The target was a BACON domain-containing protein from Mucilaginibacter. Its site was a face of β-strands rich in serine and threonine, together with the adjoining loops, and the binder was a helical minibinder of 78 residues. All structures and effects on binding were computed, and none was measured.

Target sequence: MKKIIFLSLFTLLTIFTFSCKKSNSHTVKYTIQGTAKSAVTYVDGNGNTQNVTGADASWTTSFASTEHGLALKLTVISIDGSNIGGKIFIDGNQTAASNGNSGSVSITATLP

Starting binder: SLEDDIEDVLEELLKYSKNDDDPEGQKMVNKLVKKLAKLVKEGKKKNPKKVIKILKKYKDKFSGATRQFLILKIKELQ

Here is the predicted structure of the unmutated complex.
């Protein structure tokens, strides 16, 4: 009885570890660079829009996602219209960036 | 009036904020945001309650980052 239960539990754990070896997870990072507070809207790892009403001038966030083809988006408006930069990184690689010459930024990328 | 000017800027902002994929529209949004920030600063000195009322009237006509920007402006005035 005890050995059969232990074997069953070990088999279940093995199935979990085997499933966890799927390597389609990517780390997304959004960054902004500016001098003023801003309003930020971004697409999270589940494809939902998130809002940050008073982001600091060097605001950043990161998350993991497995959703192949997810449309990532960062939209930023600085509170006074001063210039603000925005960047999207996937697995540490910059995949989108604004030119930093506007207080209104909208940039996108696609999760591999 | 200052209040009319604020409303005019907000109406113009509505035209351009609905399509944030347009680079020319984004330039206009930034121009209007700068103009709005200036008018709100002036309005704060004269009648901040009236400026807040106008911003609240318009905030729910917007979505996305523009809506959040107006919420942030309202918080700044309170």
């Amino acid at each position: 009885m005890k050995k059969i239960i232990f074997l069953s539990l070990f088999t279940l754990l093995t199935i979990f570890t085997f499933s966890c070896k799927k390597s389609n997870s990517h780390t997304v990072k959004y960054t902004i660079q500016g001098t003023a507070k801003s309003a930020v809207t971004y697409v999270d790892g589940n494809g939902n829009t998130q809002n940050v009403t008073g982001a600091d001038a060097s605001w950043t966030t990161s998350f993991a996602s497995t959703e192949h083809g997810l449309a990532l988006k960062l939209t930023v408006i600085s509170i006074d219209g001063s210039n603000i930069g925005g960047k999207i990184f996937i697995d540490g690689n910059q995949t989108a960036a604004s030119n930093g010459n506007s207080g209104s930024v909208s940039i996108t990328a696609t999760l591999p | 009036s200052l209040e009319d000017d604020i409303e005019d800027v907000l109406e113009e902002l509505l035209k351009y904020s609905k399509n944030d994929d347009d680079p020319e529209g984004q330039k206009m949004v930034n121009k209007l945001v700068k103009k709005l920030a200036k008018l709100v600063k002036e309005g704060k000195k004269k009648n901040p309650k009236k400026v807040i009322k106008i911003l609240k009237k318009y905030k729910d006509k917007f979505s996305g980052a523009t809506r959040q920007f107006l919420i942030l402006k309202i918080k700044e005035l309170q």

In the starting model, binder Val33 in helix 2 and Ala65, Phe69 and Leu72 in helix 4 covered target Ile77 and Ile79. Binder Gln68 reached target Asn51 and Thr53, while binder loop residues Asp20 and Asp21 formed salt bridges with target Lys73. Each variant was made from the best design so far, called the parent. Below, residues belong to the binder unless marked as the target's.

With D21E+A37S+Q68E, the binder was predicted to rank above the starting design. Ser37 in helix 2 replaced alanine's contact at target Asp80 with a hydrogen bond to the backbone of target Ile79. Glu21 kept the loop's salt bridge, and Glu68, like glutamine, lay against target Asn51 and hydrogen-bonded to target Thr53. The new bond may have helped, but the contributions were not separated. All three mutations were carried forward.

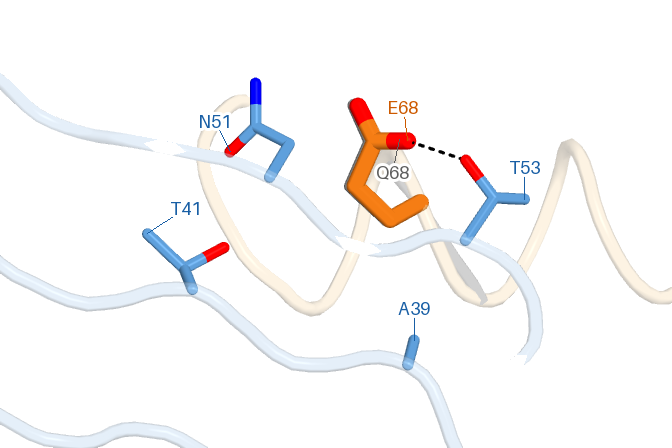
Q68E is shown near target Asn51 and Thr53, with the old side chain gray, the new one orange and target residues blue. Only one of the repeated predictions is pictured each time, with dashes for its possible hydrogen bonds; a bond that most other predictions lack is treated as absent in the text.

N30G+F69L was classed as enhancing predicted affinity and became the parent. Gly30 gave up asparagine's hydrogen bond to the backbone of target Gly103, while Leu69 retained phenylalanine's contacts with target Ile77 and Ile79. Gln26, Val33 and Leu72 gained contacts with target Ser102, Gly81 and Lys37, respectively, although Glu21 lost its salt bridge. The smaller side chains may have let both helices settle closer.

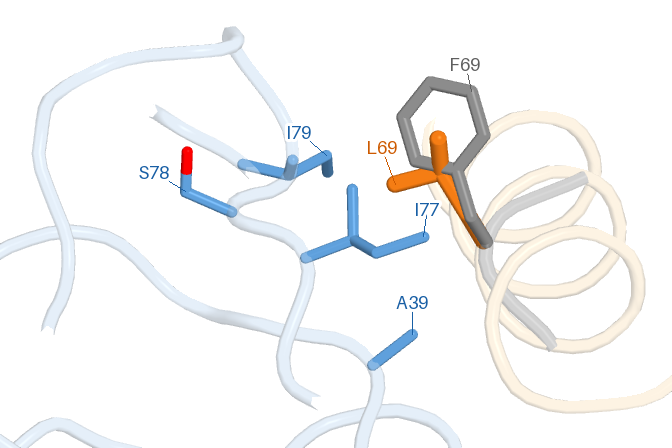
F69L is shown beside target Ile77 and Ile79.

Variant A65Q+E68K behaved in the model as a severely compromised binder. Gln65 added a hydrogen bond to target Thr75, but Lys68 lost the one to target Thr53, and Ile71 no longer rested on that threonine. Added bulk at position 65, charge reversal at 68, or both may have unsettled helix 4.

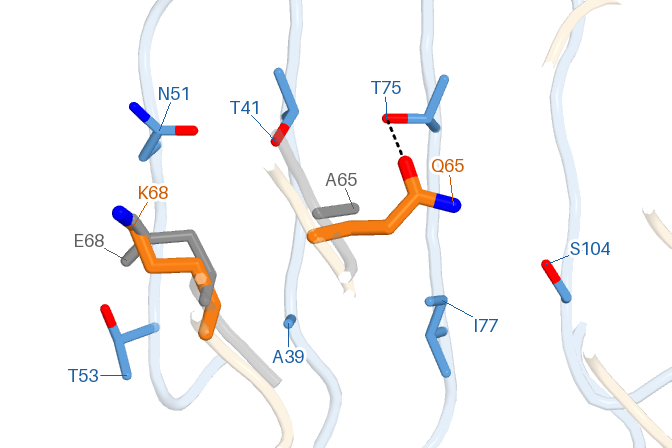
A65Q+E68K is shown with target Asn51, Thr53, Thr75 and Ile77.

The predicted interaction with the target suffered greatly in D20L+E68K+L72K+E76N, and the binder could not be placed reliably. In the parent, Asp20 and Glu76 paired with target Lys73 and Lys37, respectively. Removing those acids and putting a charge in place of the well-packed Leu72 plausibly undermined both charge pairing and hydrophobic contact.

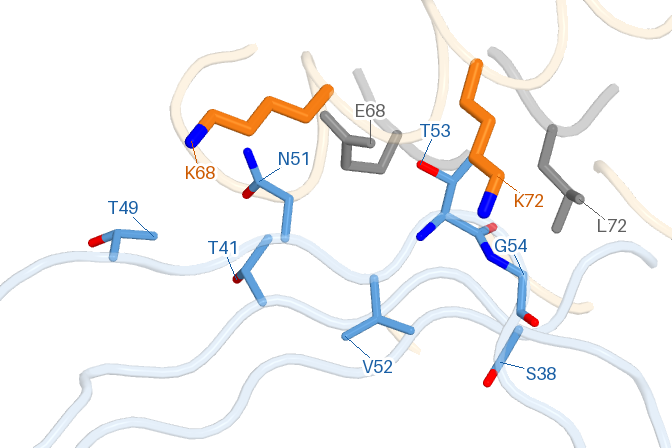
L72K and E68K are overlaid on the parent's pose near target Ser38, Asn51 and Thr53.

With D20A+A65I, the binder was predicted to rank far below the parent. Ala20 could not keep the salt bridge to target Lys73. Ile65 reached target Ala39, Val40 and Thr41 but left target Thr75, and Glu76 also lost its salt bridge. Wider contact at position 65 apparently did not offset these losses.

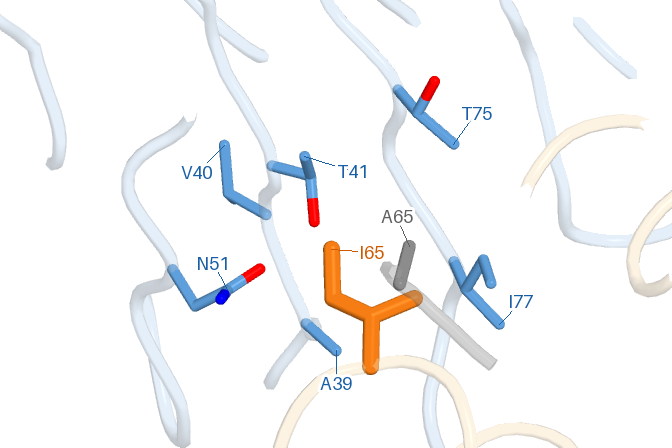
A65I is shown among target Ala39, Val40, Thr41 and Ile77.

T66I+L69F+E76R was classed as strongly reducing predicted affinity. Ile66, like threonine, only grazed target Ile77, while Phe69 added contact with target Ser78. Arg76 forfeited the salt bridge to target Lys37. The binder shifted, and Asp20 parted from target Lys73. Charge repulsion and the restored aromatic bulk were both possible causes.

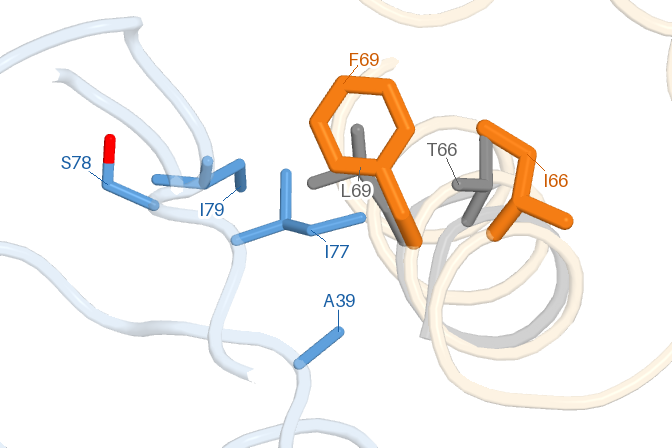
L69F and T66I are shown near target Ile77, Ser78 and Ile79.

Variant Q26N+E68D+L69K+E76D was modelled as a much poorer binder, with no dependable placement. Three mutations shortened side chains that had reached target Ser106, Thr53 and Lys37. The fourth put a charge where Leu69 had covered target Ile77 and Ile79, where burying it would probably be costly.

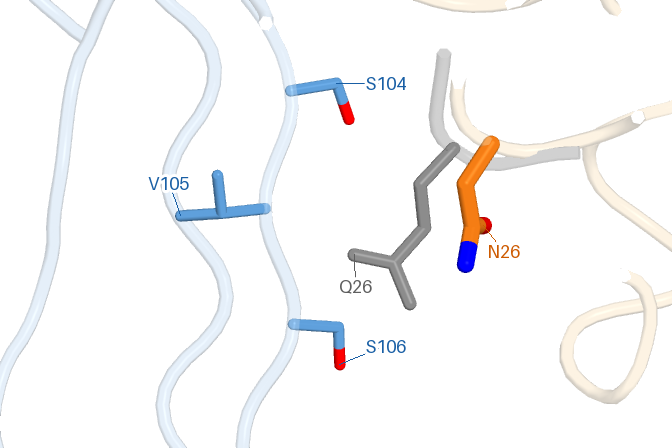
Q26N is overlaid on the parent's pose beside target Ser104, Val105 and Ser106.

The computed interaction suffered heavily with Q26I+A65L+I71M+L72I. Ile26 lacked the backbone hydrogen bond to target Ser102, and Met71 left target Thr53. Leu65 spread toward target Ala39 and Thr41, whereas Ile72 lost leucine's contacts with target Lys37, Ser38 and Gly54. This suggested that shape mattered at position 72, beyond hydrophobicity alone.

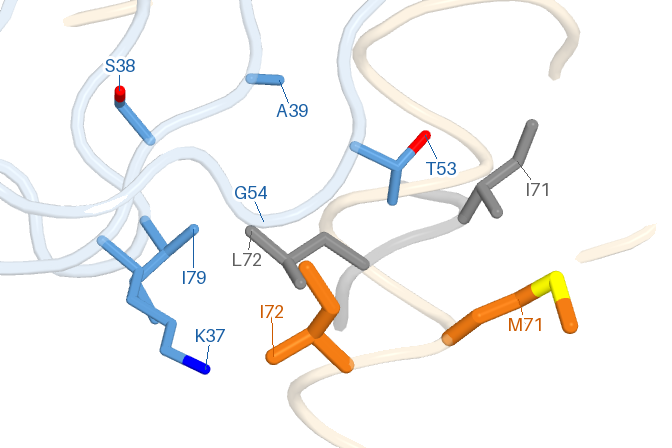
L72I and I71M are shown with target Lys37, Thr53 and Ile79.

With G30Q+A65M+K73L, the binder was expected to rank far below the parent. Gln30 gained hydrogen bonds to target Ser102 and Ser104, and Met65 reached target Val76. However, Leu73 lost lysine's hydrogen bond to the backbone of target Ile79, and Asp20, Gln26 and Val29 all lost interactions. Enlarging two small interface residues may have disturbed the fit.

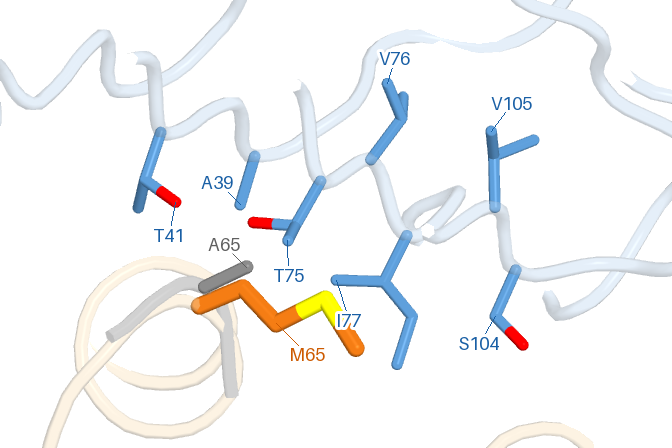
A65M is shown against target Thr75, Val76 and Ile77.

E68K+K73E was classed as reducing predicted affinity. Both helix 4 positions kept their packing, but Lys68 lost the hydrogen bond to target Thr53, and Glu73 lost that to the backbone of target Ile79. Lysine's side chain cannot accept a hydrogen bond and charged glutamate's cannot donate one, which could account for the missing bonds.

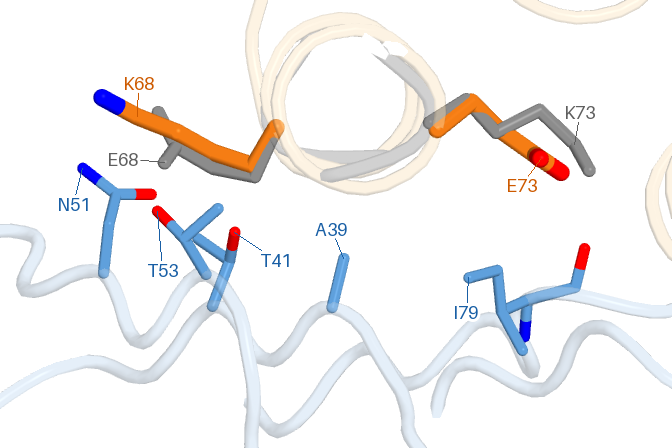
E68K+K73E is shown near target Asn51, Thr53 and Ile79.

Variant I71H+L72N behaved as a greatly weakened binder in the prediction. His71 still lay against target Thr53, but Asn72 only skimmed the surface that leucine had covered, and Glu76 lost its hold on target Lys37 and Ile79. Ala65 gained a backbone hydrogen bond to target Thr41. The contacts pointed to the smaller, polar residue at 72 as the likelier cause.

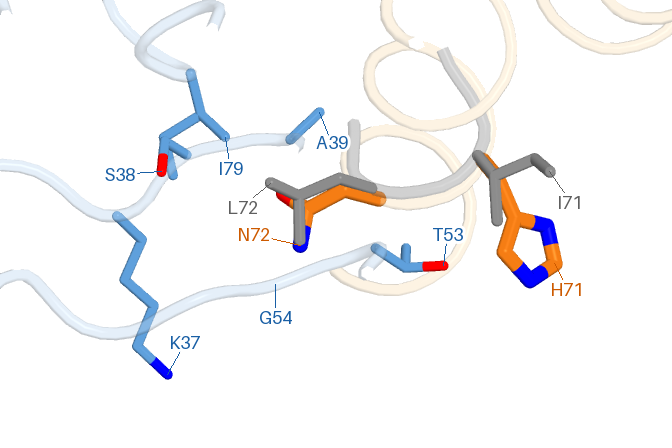
I71H+L72N is shown beside target Thr53, Gly54 and Ile79.

The predicted interaction was essentially unaffected by D20E+V29I+I71K, and the parent was retained. Glu20 preserved the salt bridge to target Lys73, which Glu21 now joined. Ile29 in helix 2 met target Ser104 as valine had, while Lys71 largely withdrew from target Thr53. Either acid thus seemed acceptable at position 20, and the packing of Ile71 appeared dispensable.

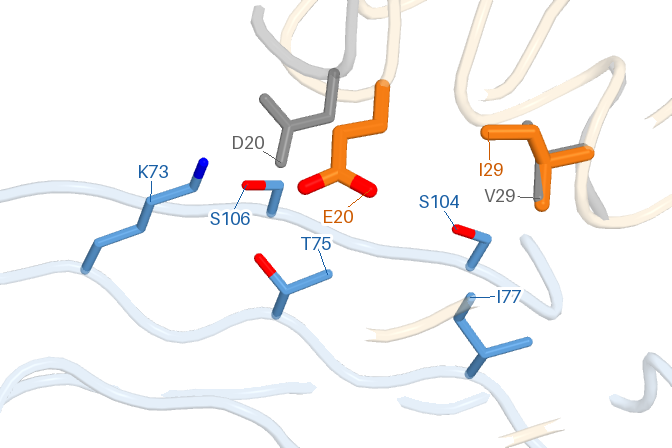
D20E and V29I are shown with target Lys73, Ser104 and Ser106.

With V29A+L72F, the binder ranked far below the parent in predicted binding, and its position was uncertain. Alanine shortened the side chain facing target Ser104, and phenylalanine may have been too large for leucine's place between target Thr53 and Ile79. No reliable contacts were available to distinguish these explanations.

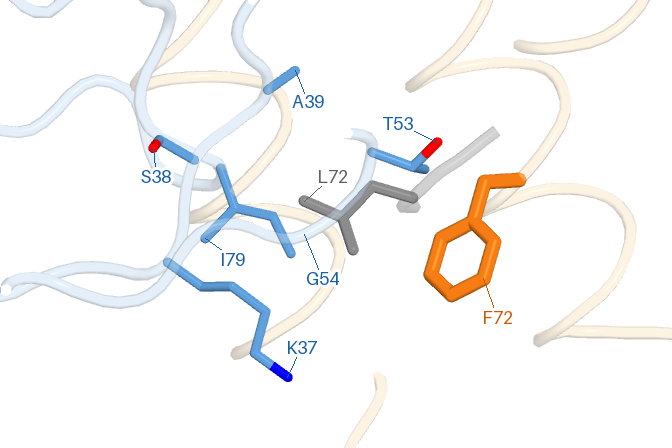
L72F is overlaid on the parent's pose among target Ser38, Thr53 and Ile79.

K27R+L69K was classed as sharply reducing predicted affinity and gave no trustworthy bound arrangement. Lys27 had scarcely reached target Ser102, and arginine conserved its charge. The more probable cause was again lysine at position 69, facing the hydrophobic target residues Ile77 and Ile79.

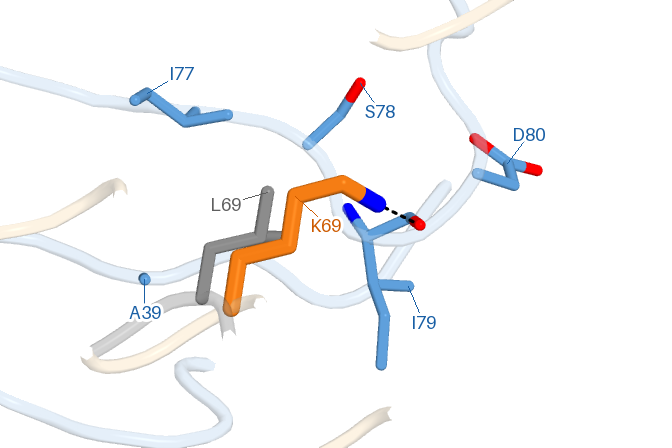
L69K is shown near target Ile77, Ile79 and Asp80.

Variant V33M+E76L was modelled as a badly compromised binder and could not be positioned with confidence. Methionine may have crowded the spot where Val33 met target Ile77 and Gly81, while Leu76 could not replace glutamate's salt bridge to target Lys37.

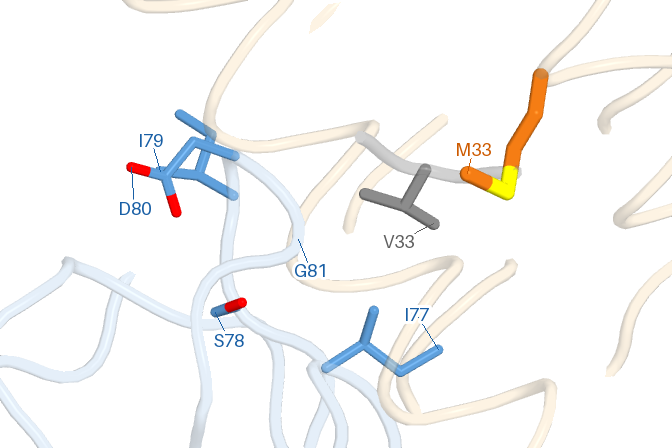
V33M is overlaid on the parent's pose beside target Ile77 and Gly81.

The computed interaction suffered severely with D20L+E68Y, which also left the binding geometry unresolved. Leucine removed the acid that had paired with target Lys73, and tyrosine put a bulky ring where Glu68 had met target Asn51 and Thr53. Either change could have been responsible.

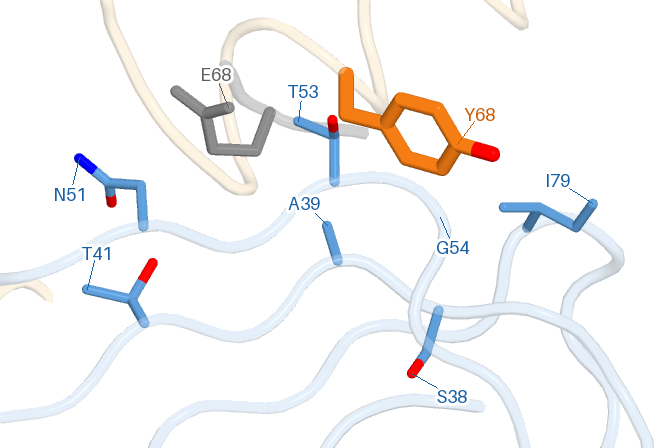
E68Y is shown with target Thr41, Asn51 and Thr53.

With V29I+I71K+K73I+K75R, the binder was predicted to rank above the parent, which it replaced. Ile73 stayed against target Ile79 without lysine's hydrogen bond, and Ile29 remained on target Ser104. Lys71 and Arg75 only brushed target Thr53. Elsewhere, Glu21 regained its salt bridge, Gln26 hydrogen-bonded to the backbone of target Val105, and Thr66 settled onto target Ile77. Because V29I and I71K had been neutral alongside D20E, the hydrophobic pairing of Ile73 with target Ile79 was a plausible source of the gain, though it was not isolated.

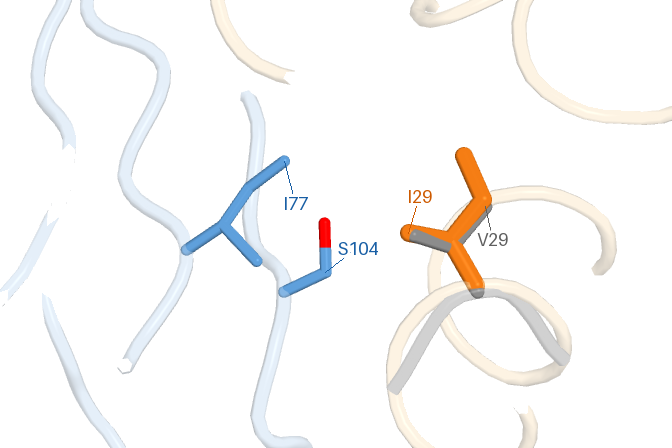
V29I is shown near target Ile77 and Ser104.

E21D+S37A+S63E+T66A was classed as neutral for predicted affinity and was not carried forward. Asp21 lost the salt bridge to target Lys73, and Ala66 lost most contact with target Ile77. Ala37 touched target Asp80 as serine did in this parent, and loop position 63 remained outside the interface. The lost contacts were perhaps minor, or were offset by a backbone hydrogen bond gained between Asp20 and target Ser106.

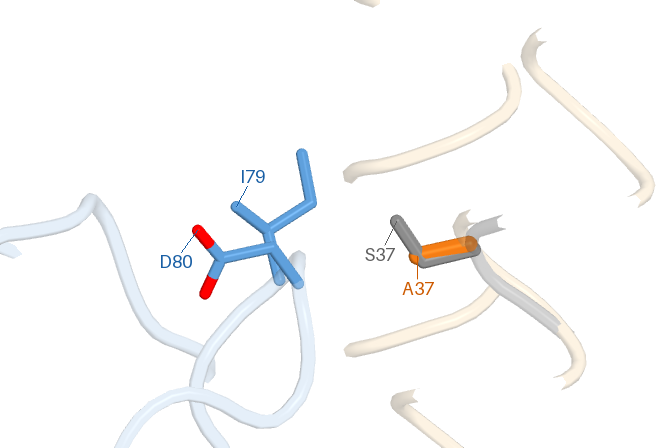
S37A is shown beside target Ile79 and Asp80.

Variant D20M+G30N behaved in the model as a much weaker binder, without a reliable placement. Methionine could not form the salt bridge to target Lys73, and asparagine restored bulk opposite target Gly103. Since earlier designs had docked with Asn30, loss of the acid seemed the likelier cause.

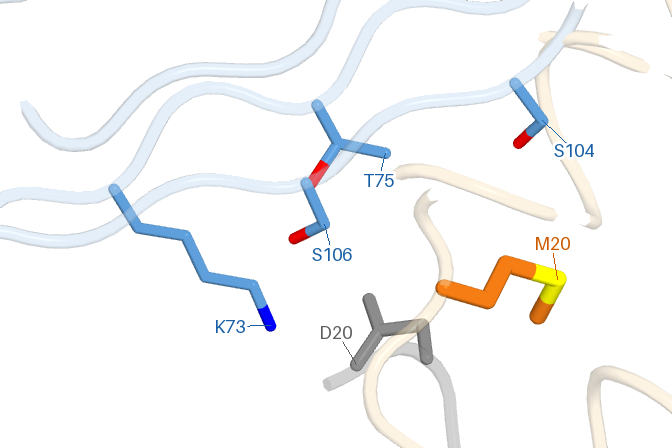
D20M is overlaid on the parent's pose near target Lys73 and Ser106.

The best design overall was D21E+V29I+N30G+A37S+Q68E+F69L+I71K+K73I+K75R. It ranked far above the starting binder in predicted binding, and its interface was modelled with confidence.

Final binder: SLEDDIEDVLEELLKYSKNDEDPEGQKMIGKLVKKLSKLVKEGKKKNPKKVIKILKKYKDKFSGATRELLKLIIRELQ

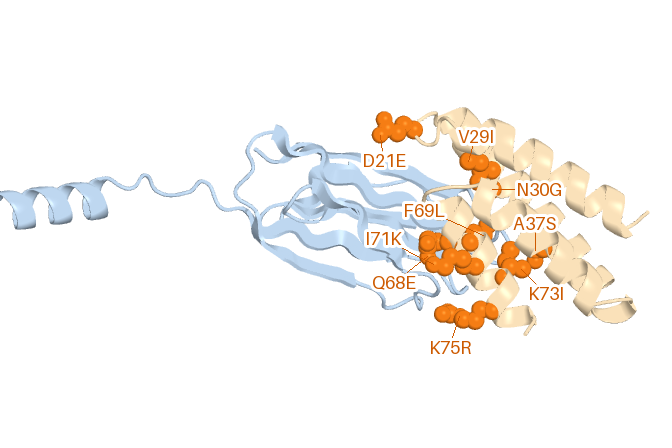
The final complex is shown with the target pale blue, the binder pale orange and side chains that differ from the start as orange spheres.

Because mutations were always combined, the preferences of single positions remained inferences. The predictions favored a compact aliphatic patch over target Ile77 and Ile79, made of Val33, Leu69, Leu72 and Ile73, with small residues at Gly30 and Ala65. Around it they favored an acid at position 20 for target Lys73, Glu76 for target Lys37, a hydrogen-bond acceptor such as Glu68 for target Thr53, and Gln26 along target Ser102 to Ser106. Positions 21, 37, 63, 66, 71 and 75 tolerated some change, and position 29 accepted valine or isoleucine. The predictions disfavored variants that removed the acid at 20, replaced Leu72 or Glu76, placed lysine at 68 or 69, or enlarged Ala65, even when the larger side chain touched more of the target.